A nanobody against a YlbF family regulator

A tyrosine, offering both an aromatic face and a hydrogen-bonding hydroxyl, lies among the valines, glutamines and charged residues of a helical surface on the target, a YlbF family regulator from a Syntrophomonadaceae bacterium. All structures and changes in binding described here are computed, not measured.

Target sequence: MSVFQKAKELALEIKQSQEYQEVRRTGQDVQNNEEARQIVEDIQNAQAQIEFFQNSGMPPSEEQIEEFNNIRLKMQGNSLIQAYLKAQDDYSQLMQQINQSISDEVNN

Starting nanobody: EVQLVESGGGLVQAGGSLRLSCAASGSISSVEFIGWYRQAPGKQRVVVASIFINGVKIYSNSVKGRFTISRDNAKNTVYLQMNSLKPEDTAVYYCWLRTESSEFYWGQGTQVTVSS

Predicted structure:
């Protein structure tokens, strides 16, 4: 069995983890809620506008920064988005633990 | 360093369908998000649909239920299936992504025109 086949088997196990499934469940909750979906849309739009100005060599305006920060406050106050962000963090910690386990065994 | 090339735009009558493709140079499996935005004449660019980590898909309110985003990692390609098109969907559609290191990439866009 090749190392690549083992990696695929590991990926299948990762997809069965609670952490992986919580990202998908909470993401679906955000997608199914009009207010949460609008906040995500708003933050993506605000970030895109800042990025397009920076690519043109222009710093973001005070108005753009204020708008971005106001949307961040809305994100912080939305329980569905916060659950989604928590799930992402938990998944990131799982992946860090897996990578550490692989590194420990390879270097042992 | 990612290059994005959009295709599939064109002229279509209201109520019709169109499928956009975005081909990427290099892997798109480790990005924070990848998706589509559009810019109508005289307006700001706005997000249409995105795929986030673990396959989480989020649509803007204006297109939810009509558009479907998908991707094929083996082909490094993202698709936007647009159904029930309306004249207000007329815009230049751009593929864009953000890497996990916070780099943004976008293509040159493809024109979609919906006639009544």

In the starting model, the binder's CDR2 loop sets Val56 against that tyrosine, target Tyr84, with Ile58 against target Val40 and both Ser50 and Phe52 against target Gln44. In CDR3, Phe104 rests on target Gln47 and Glu51. Each step alters the reference, the best design so far, which is initially this nanobody. All replacements are in the binder, and each chain is numbered sequentially, without an antibody scheme.

The first step combines Val56Leu in CDR2 with Phe104His in CDR3, and its predicted effect on binding is unfavorable. The longer leucine keeps target Gly27 and Tyr84 but exchanges Val23 for Gln31, while histidine keeps target Glu51 and gives up Gln47. Binder Ile53 also leaves target Gln88. Packing thus seems to suffer in both loops, and the reference stands.

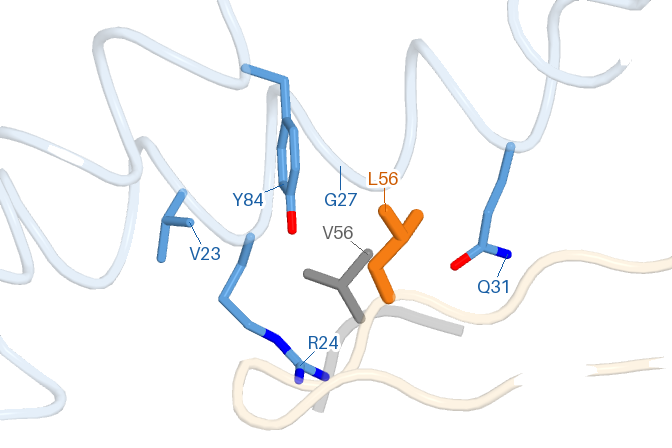
Val56Leu near target Val23, Gly27, Gln31 and Tyr84, with the old side chain gray, the new one orange and target residues blue. The close-ups each come from a single predicted structure, whose polar contacts are dashed; the discussion ignores those that don't recur across predictions.

What Phe52Tyr and Ile58Leu, both in CDR2, do to predicted binding is weaken it greatly. The original residues lie against target Gln44 and Val40, respectively, whereas the variant cannot be placed reliably. An added hydroxyl and a shifted branch are small changes, which suggests a close fit at one or both positions.

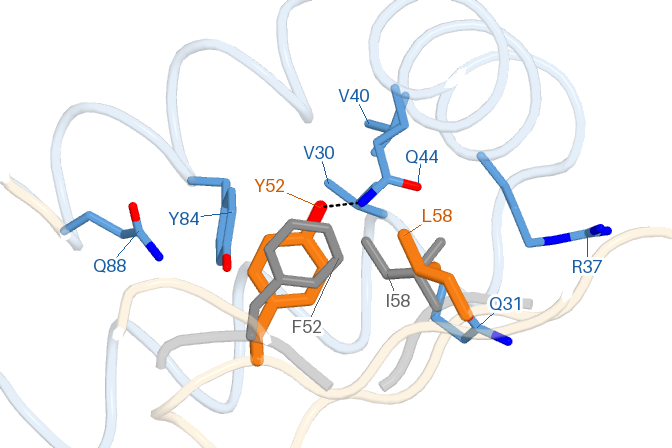
Phe52Tyr and Ile58Leu, with target Val40, Gln44 and Tyr84.

Val56Phe with Tyr59Trp, again in CDR2, is expected to make a much looser binder than the reference. Valine fits against target Val23, Gly27 and Tyr84, and the backbone at position 59 hydrogen-bonds to target Gln31. With both side chains enlarged, no dependable complex emerges, possibly because of crowding.

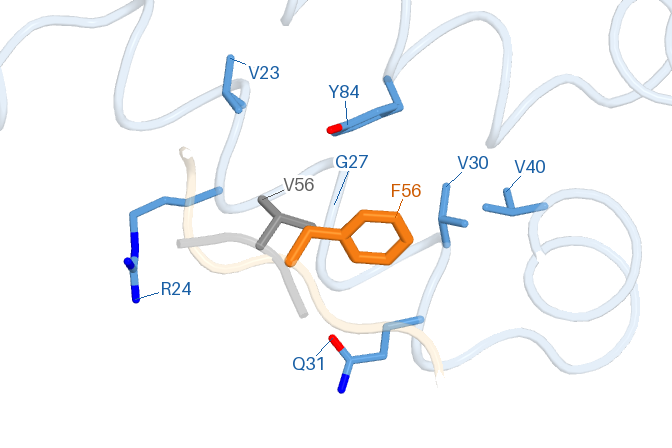
Val56Phe, with target Val23, Gly27 and Tyr84.

For Lys57Ser in CDR2 and Arg98Asn in CDR3, the computed verdict is that binding is much worsened. The lysine only grazes target Gln31, and the arginine target Gln47, yet the variant has no well-defined position on the target. Two positive charges are removed, but such light contacts do not explain the loss.

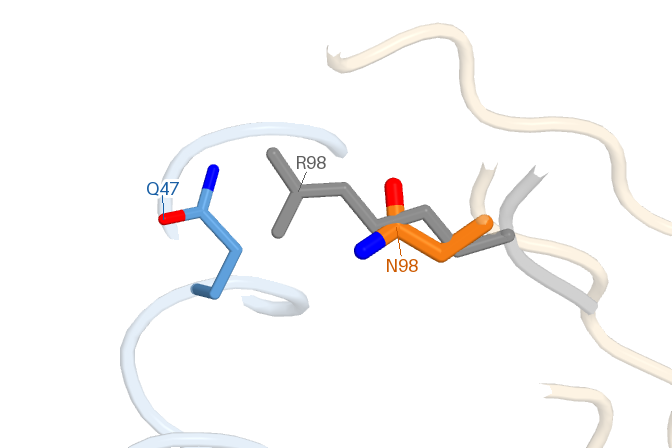
Arg98Asn, with target Gln47.

The CDR2 pair Phe52Gly and Tyr59Phe has a roughly neutral predicted effect. Glycine gives up the ring's contact with target Gln44, while position 59 keeps its backbone hydrogen bond to target Gln31, which needs no hydroxyl. Binder Trp96 leaves target Ala48, but binder Tyr37 gains a bond to the backbone of target Gln44 and binder Ile53 reaches target Tyr91, perhaps in compensation. Neither replacement is adopted here.

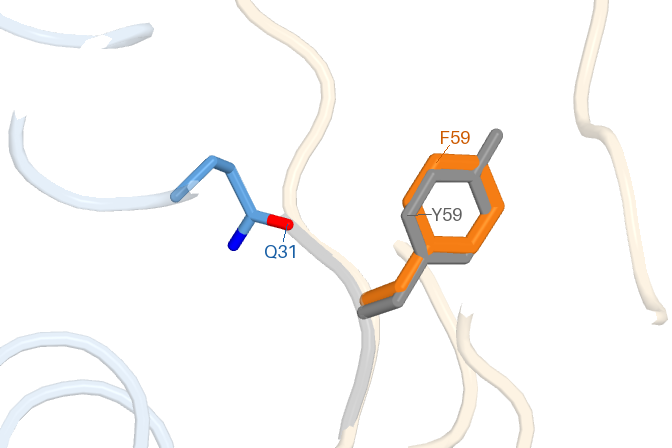
Tyr59Phe, with target Gln31.

Glu100Leu and Phe104Glu, both in CDR3, sharply weaken modelled binding. Position 100 has no persistent partner in the reference, but the ring at 104 lies on target Gln47 and Glu51. A carboxylate there could repel that glutamate, although the variant's placement is too uncertain to show it.

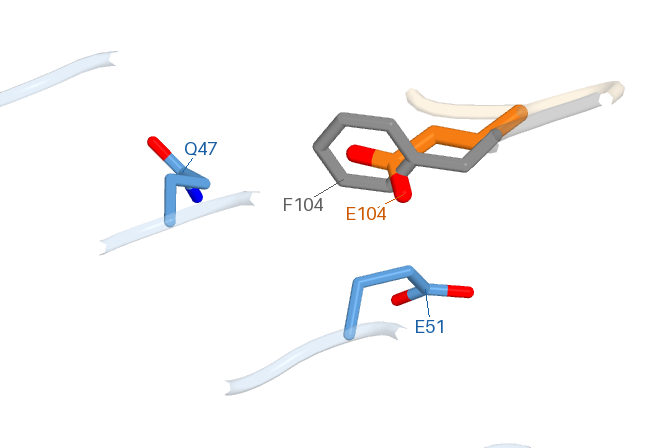
Phe104Glu laid onto the reference pose, with target Gln47 and Glu51.

Phe52Tyr with Phe104Gln is predicted to give a far looser binder. Tyrosine now hydrogen-bonds to target Gln44, and glutamine retains target Glu51 while losing Gln47. Nearby, binder Ile53 parts from target Gln88, and binder Asn54 from target Tyr20 and Tyr91. The new hydrogen bond apparently does not repay the lost packing.

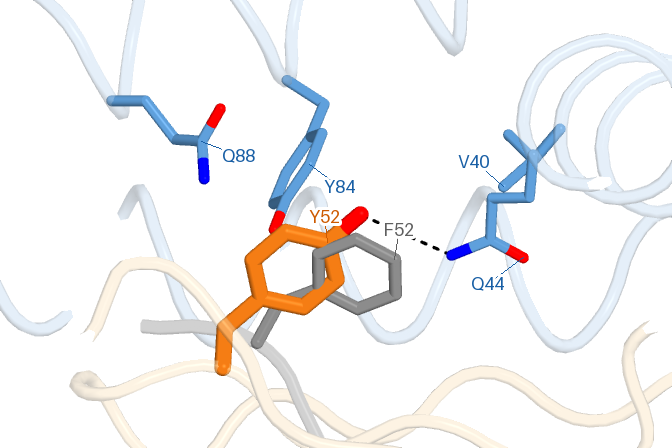
Phe52Tyr, with target Val40, Gln44, Tyr84 and Gln88.

The verdict on Ser50Gly and Phe52Ile in CDR2 is much worse predicted binding. Both original residues meet target Gln44, one through a hydrogen bond and one through packing. Removing the hydroxyl and the ring together may leave that glutamine poorly held, and no trustworthy arrangement is found.

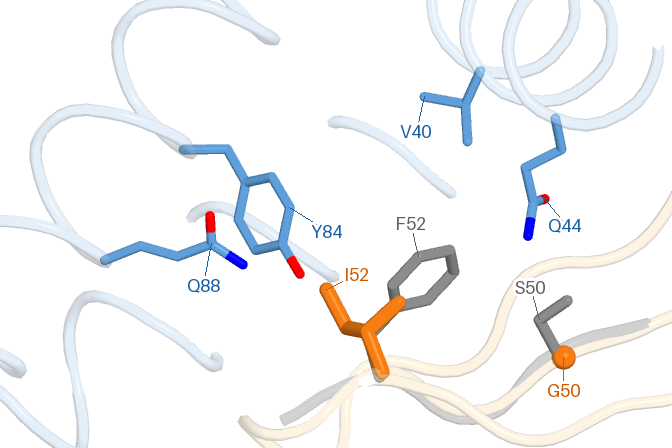
Ser50Gly and Phe52Ile laid onto the reference pose, with target Val40, Gln44 and Tyr84.

Ile53Leu and Gly55Asp in CDR2 have a favorable effect on computed binding. Position 53 moves from target Gln88 to Tyr91. Where glycine merely brushes target Arg24, aspartate forms a salt bridge and a backbone hydrogen bond with it. Charge pairing is a plausible source of the gain, though the leucine's share cannot be separated. Both replacements enter the reference.

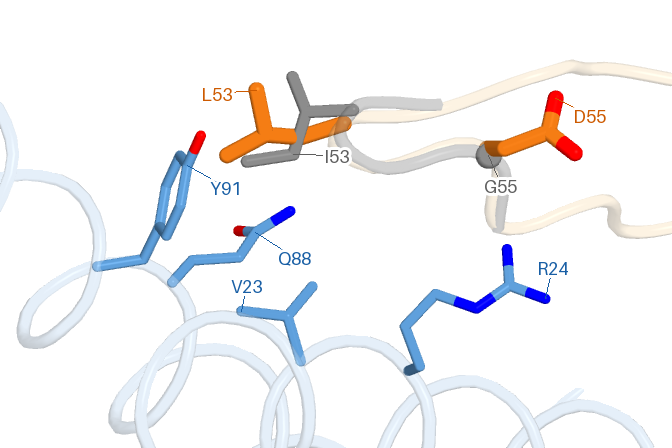
Ile53Leu and Gly55Asp, with target Arg24, Gln88 and Tyr91.

What Asp55Asn and Tyr59Phe do to predicted binding is strengthen it. The salt bridge disappears, but the neutral asparagine lies against target Arg24 and Gly27 and hydrogen-bonds to the Arg24 backbone and to target Tyr84. An amide can donate as well as accept hydrogen bonds, which may suit this spot. Position 59 stays peripheral, skimming target Glu41 instead of Gln31 and Arg37.

The whole binder also shifts. Its framework residues Val46 and Val47 lose contacts with target Asn45, while its Phe33 gains target Val40 and Gln44 and its Phe52 gains a backbone hydrogen bond to target Tyr84. The benefit may come from this resettling as much as from either side chain. The variant becomes the reference.

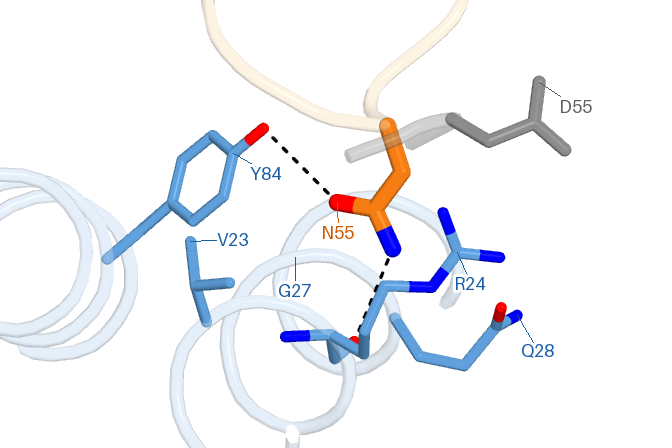
Asp55Asn, with target Arg24, Gly27 and Tyr84.

Phe33Trp in CDR1 with Phe104Lys in CDR3 is expected to make the binder much looser than this reference. Phenylalanine at 33 covers target Val40, Ile43 and Gln44, whereas the bulkier tryptophan, in a shifted complex, only skims target Gln44, Tyr84 and Gln88. Lysine forms a salt bridge with target Glu51 but gives up target Phe52. The charge pair seems insufficient to offset the loss of packing at both positions.

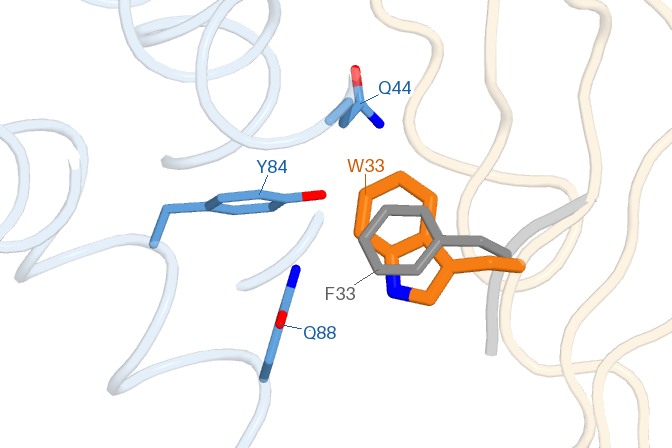
Phe33Trp, with the old binder laid onto the new pose beside target Gln44, Tyr84 and Gln88.

For Phe33Pro and Arg98Leu, the modelled verdict is greatly worsened binding. In the reference, the arginine now lies along target Gln47 and forms a salt bridge with Glu51. Leucine cannot supply that charge, and proline is unlikely to cover the patch around target Val40 as phenylalanine does. The variant finds no convincing position.

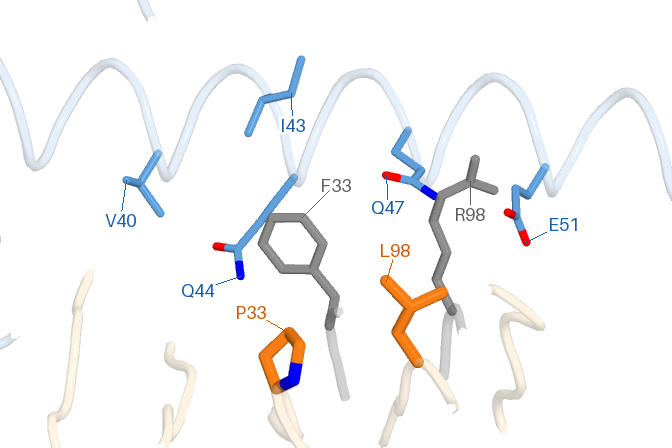
Phe33Pro and Arg98Leu, with target Val40, Ile43, Gln44, Gln47 and Glu51.

The predicted effect of Ser50His with Phe52Tyr is strongly unfavorable. Serine hydrogen-bonds to target Gln44, and binder Phe52 now sits against target Val40 and Tyr84. Both replacements add bulk where room may be scarce, though no reliable structure is available to confirm a clash.

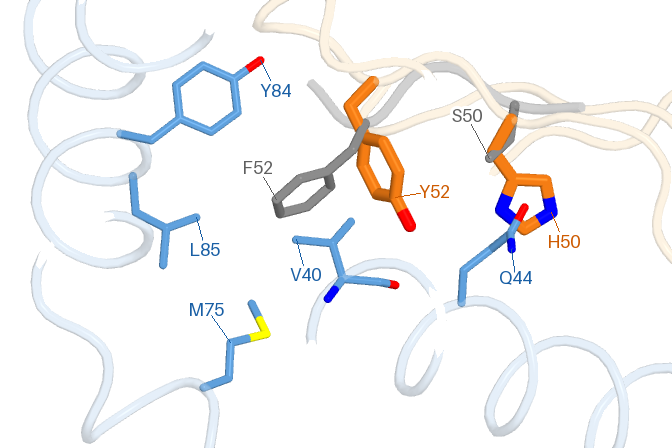
Ser50His and Phe52Tyr laid onto the reference pose, with target Val40, Gln44 and Tyr84.

Ile58Tyr and Arg98Thr together weaken computed binding severely. A large ring replaces the isoleucine resting on target Val40 and Glu41, and threonine cannot reproduce the salt bridge to target Glu51. Either could account for the poorly defined complex.

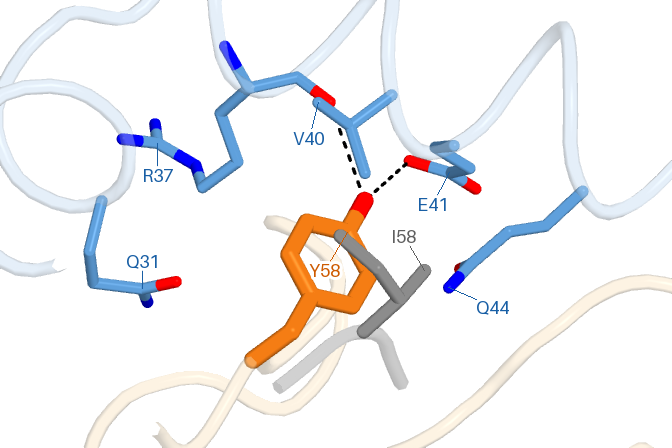
Ile58Tyr, with target Arg37, Val40 and Glu41.

Phe52Leu with Arg98Thr is predicted to yield a far looser binder, with no settled placement. Leucine remains hydrophobic but lacks the flat face that meets target Val40 and Tyr84. The charge opposite target Glu51 is removed again, so the result does not show whether leucine alone would be tolerated.

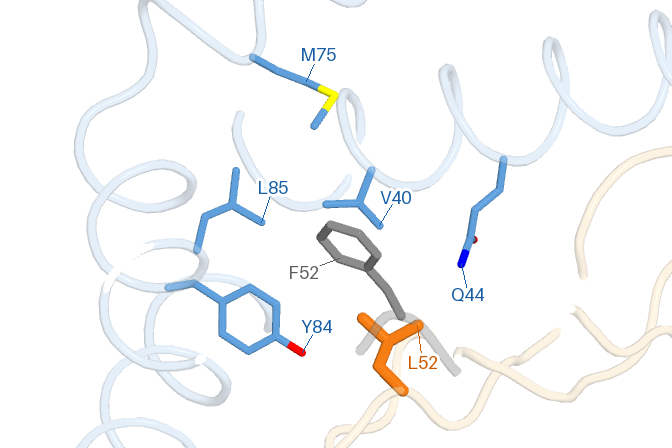
Phe52Leu, with target Val40, Gln44 and Tyr84.

The verdict for Leu53His and Ile58Arg is much poorer predicted binding. Leucine lies against target Tyr84 and Gln88, and isoleucine against target Val40 and Glu41. Arginine could in principle pair with that glutamate, but no credible complex results, perhaps because polar groups are costly to bury at these contacts.

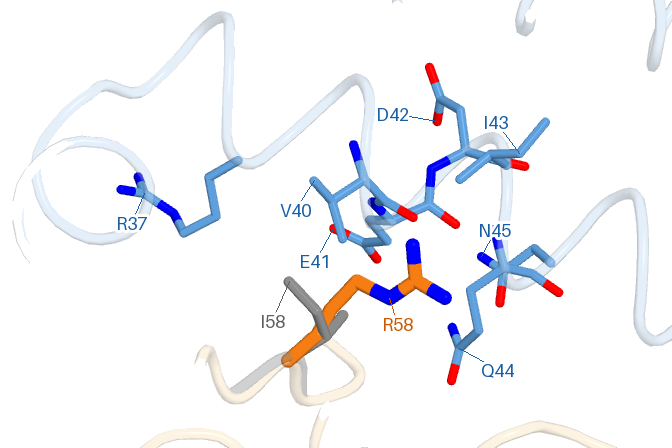
Ile58Arg laid onto the reference pose, with target Arg37, Val40 and Glu41.

Asn54Tyr in CDR2 with Arg98Ser has a strongly unfavorable computed effect. Asparagine touches target Val23 and hydrogen-bonds with Arg24 and Tyr84, whereas tyrosine makes only glancing contact with target Tyr84 and Gln88. Serine holds neither target Gln47 nor Glu51. Binder Asn55 also loses its grip on target Arg24 and Gly27, suggesting that the disturbance spreads along the loop.

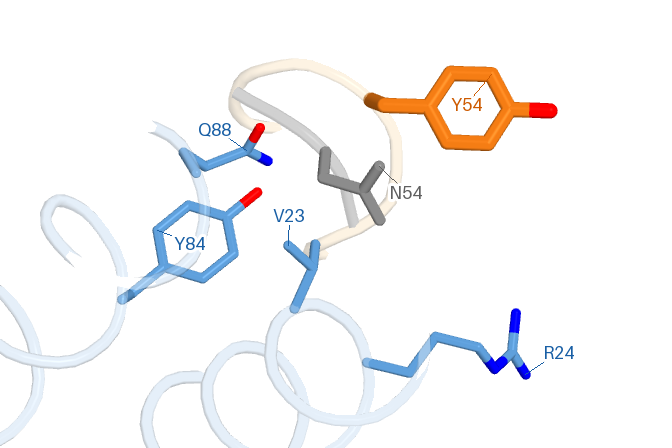
Asn54Tyr, with target Val23, Arg24, Tyr84 and Gln88.

The best design overall is the one from the tenth step. It differs from the start by Ile53Leu, Gly55Asn and Tyr59Phe, is predicted to bind better, and has a confidently modelled interface.

Final nanobody: EVQLVESGGGLVQAGGSLRLSCAASGSISSVEFIGWYRQAPGKQRVVVASIFLNNVKIFSNSVKGRFTISRDNAKNTVYLQMNSLKPEDTAVYYCWLRTESSEFYWGQGTQVTVSS

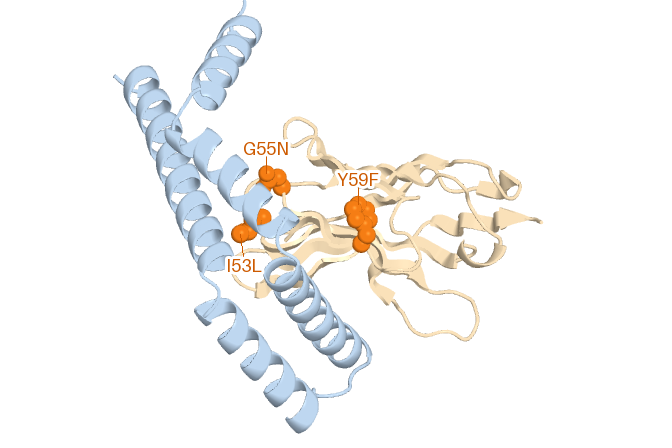
The final complex, with the target pale blue, the binder pale orange and the side chains that differ from the start as orange spheres.

The predictions favor a binder that gathers CDR2 around target Tyr84, with hydrophobic Phe52, Leu53 and Val56 for packing and compact amides at 54 and 55 for hydrogen bonds extending to target Arg24. Around target Val40 and Gln44, they favor phenylalanine at binder position 33, isoleucine at 58 and a small hydroxyl side chain at 50. In CDR3, they favor Arg98 opposite target Glu51, and Phe104 against target Glu51 and Phe52.

They discourage extra bulk at binder positions 33, 50, 54, 56 and 58, tyrosine at 52, polar or charged residues at 104, and loss of the arginine at 98. Because every replacement is tested with a partner, these preferences remain inferences, firmest where they recur. On this surface, a new hydrogen bond or salt bridge is not predicted to help when it comes with the loss of packing in two loops.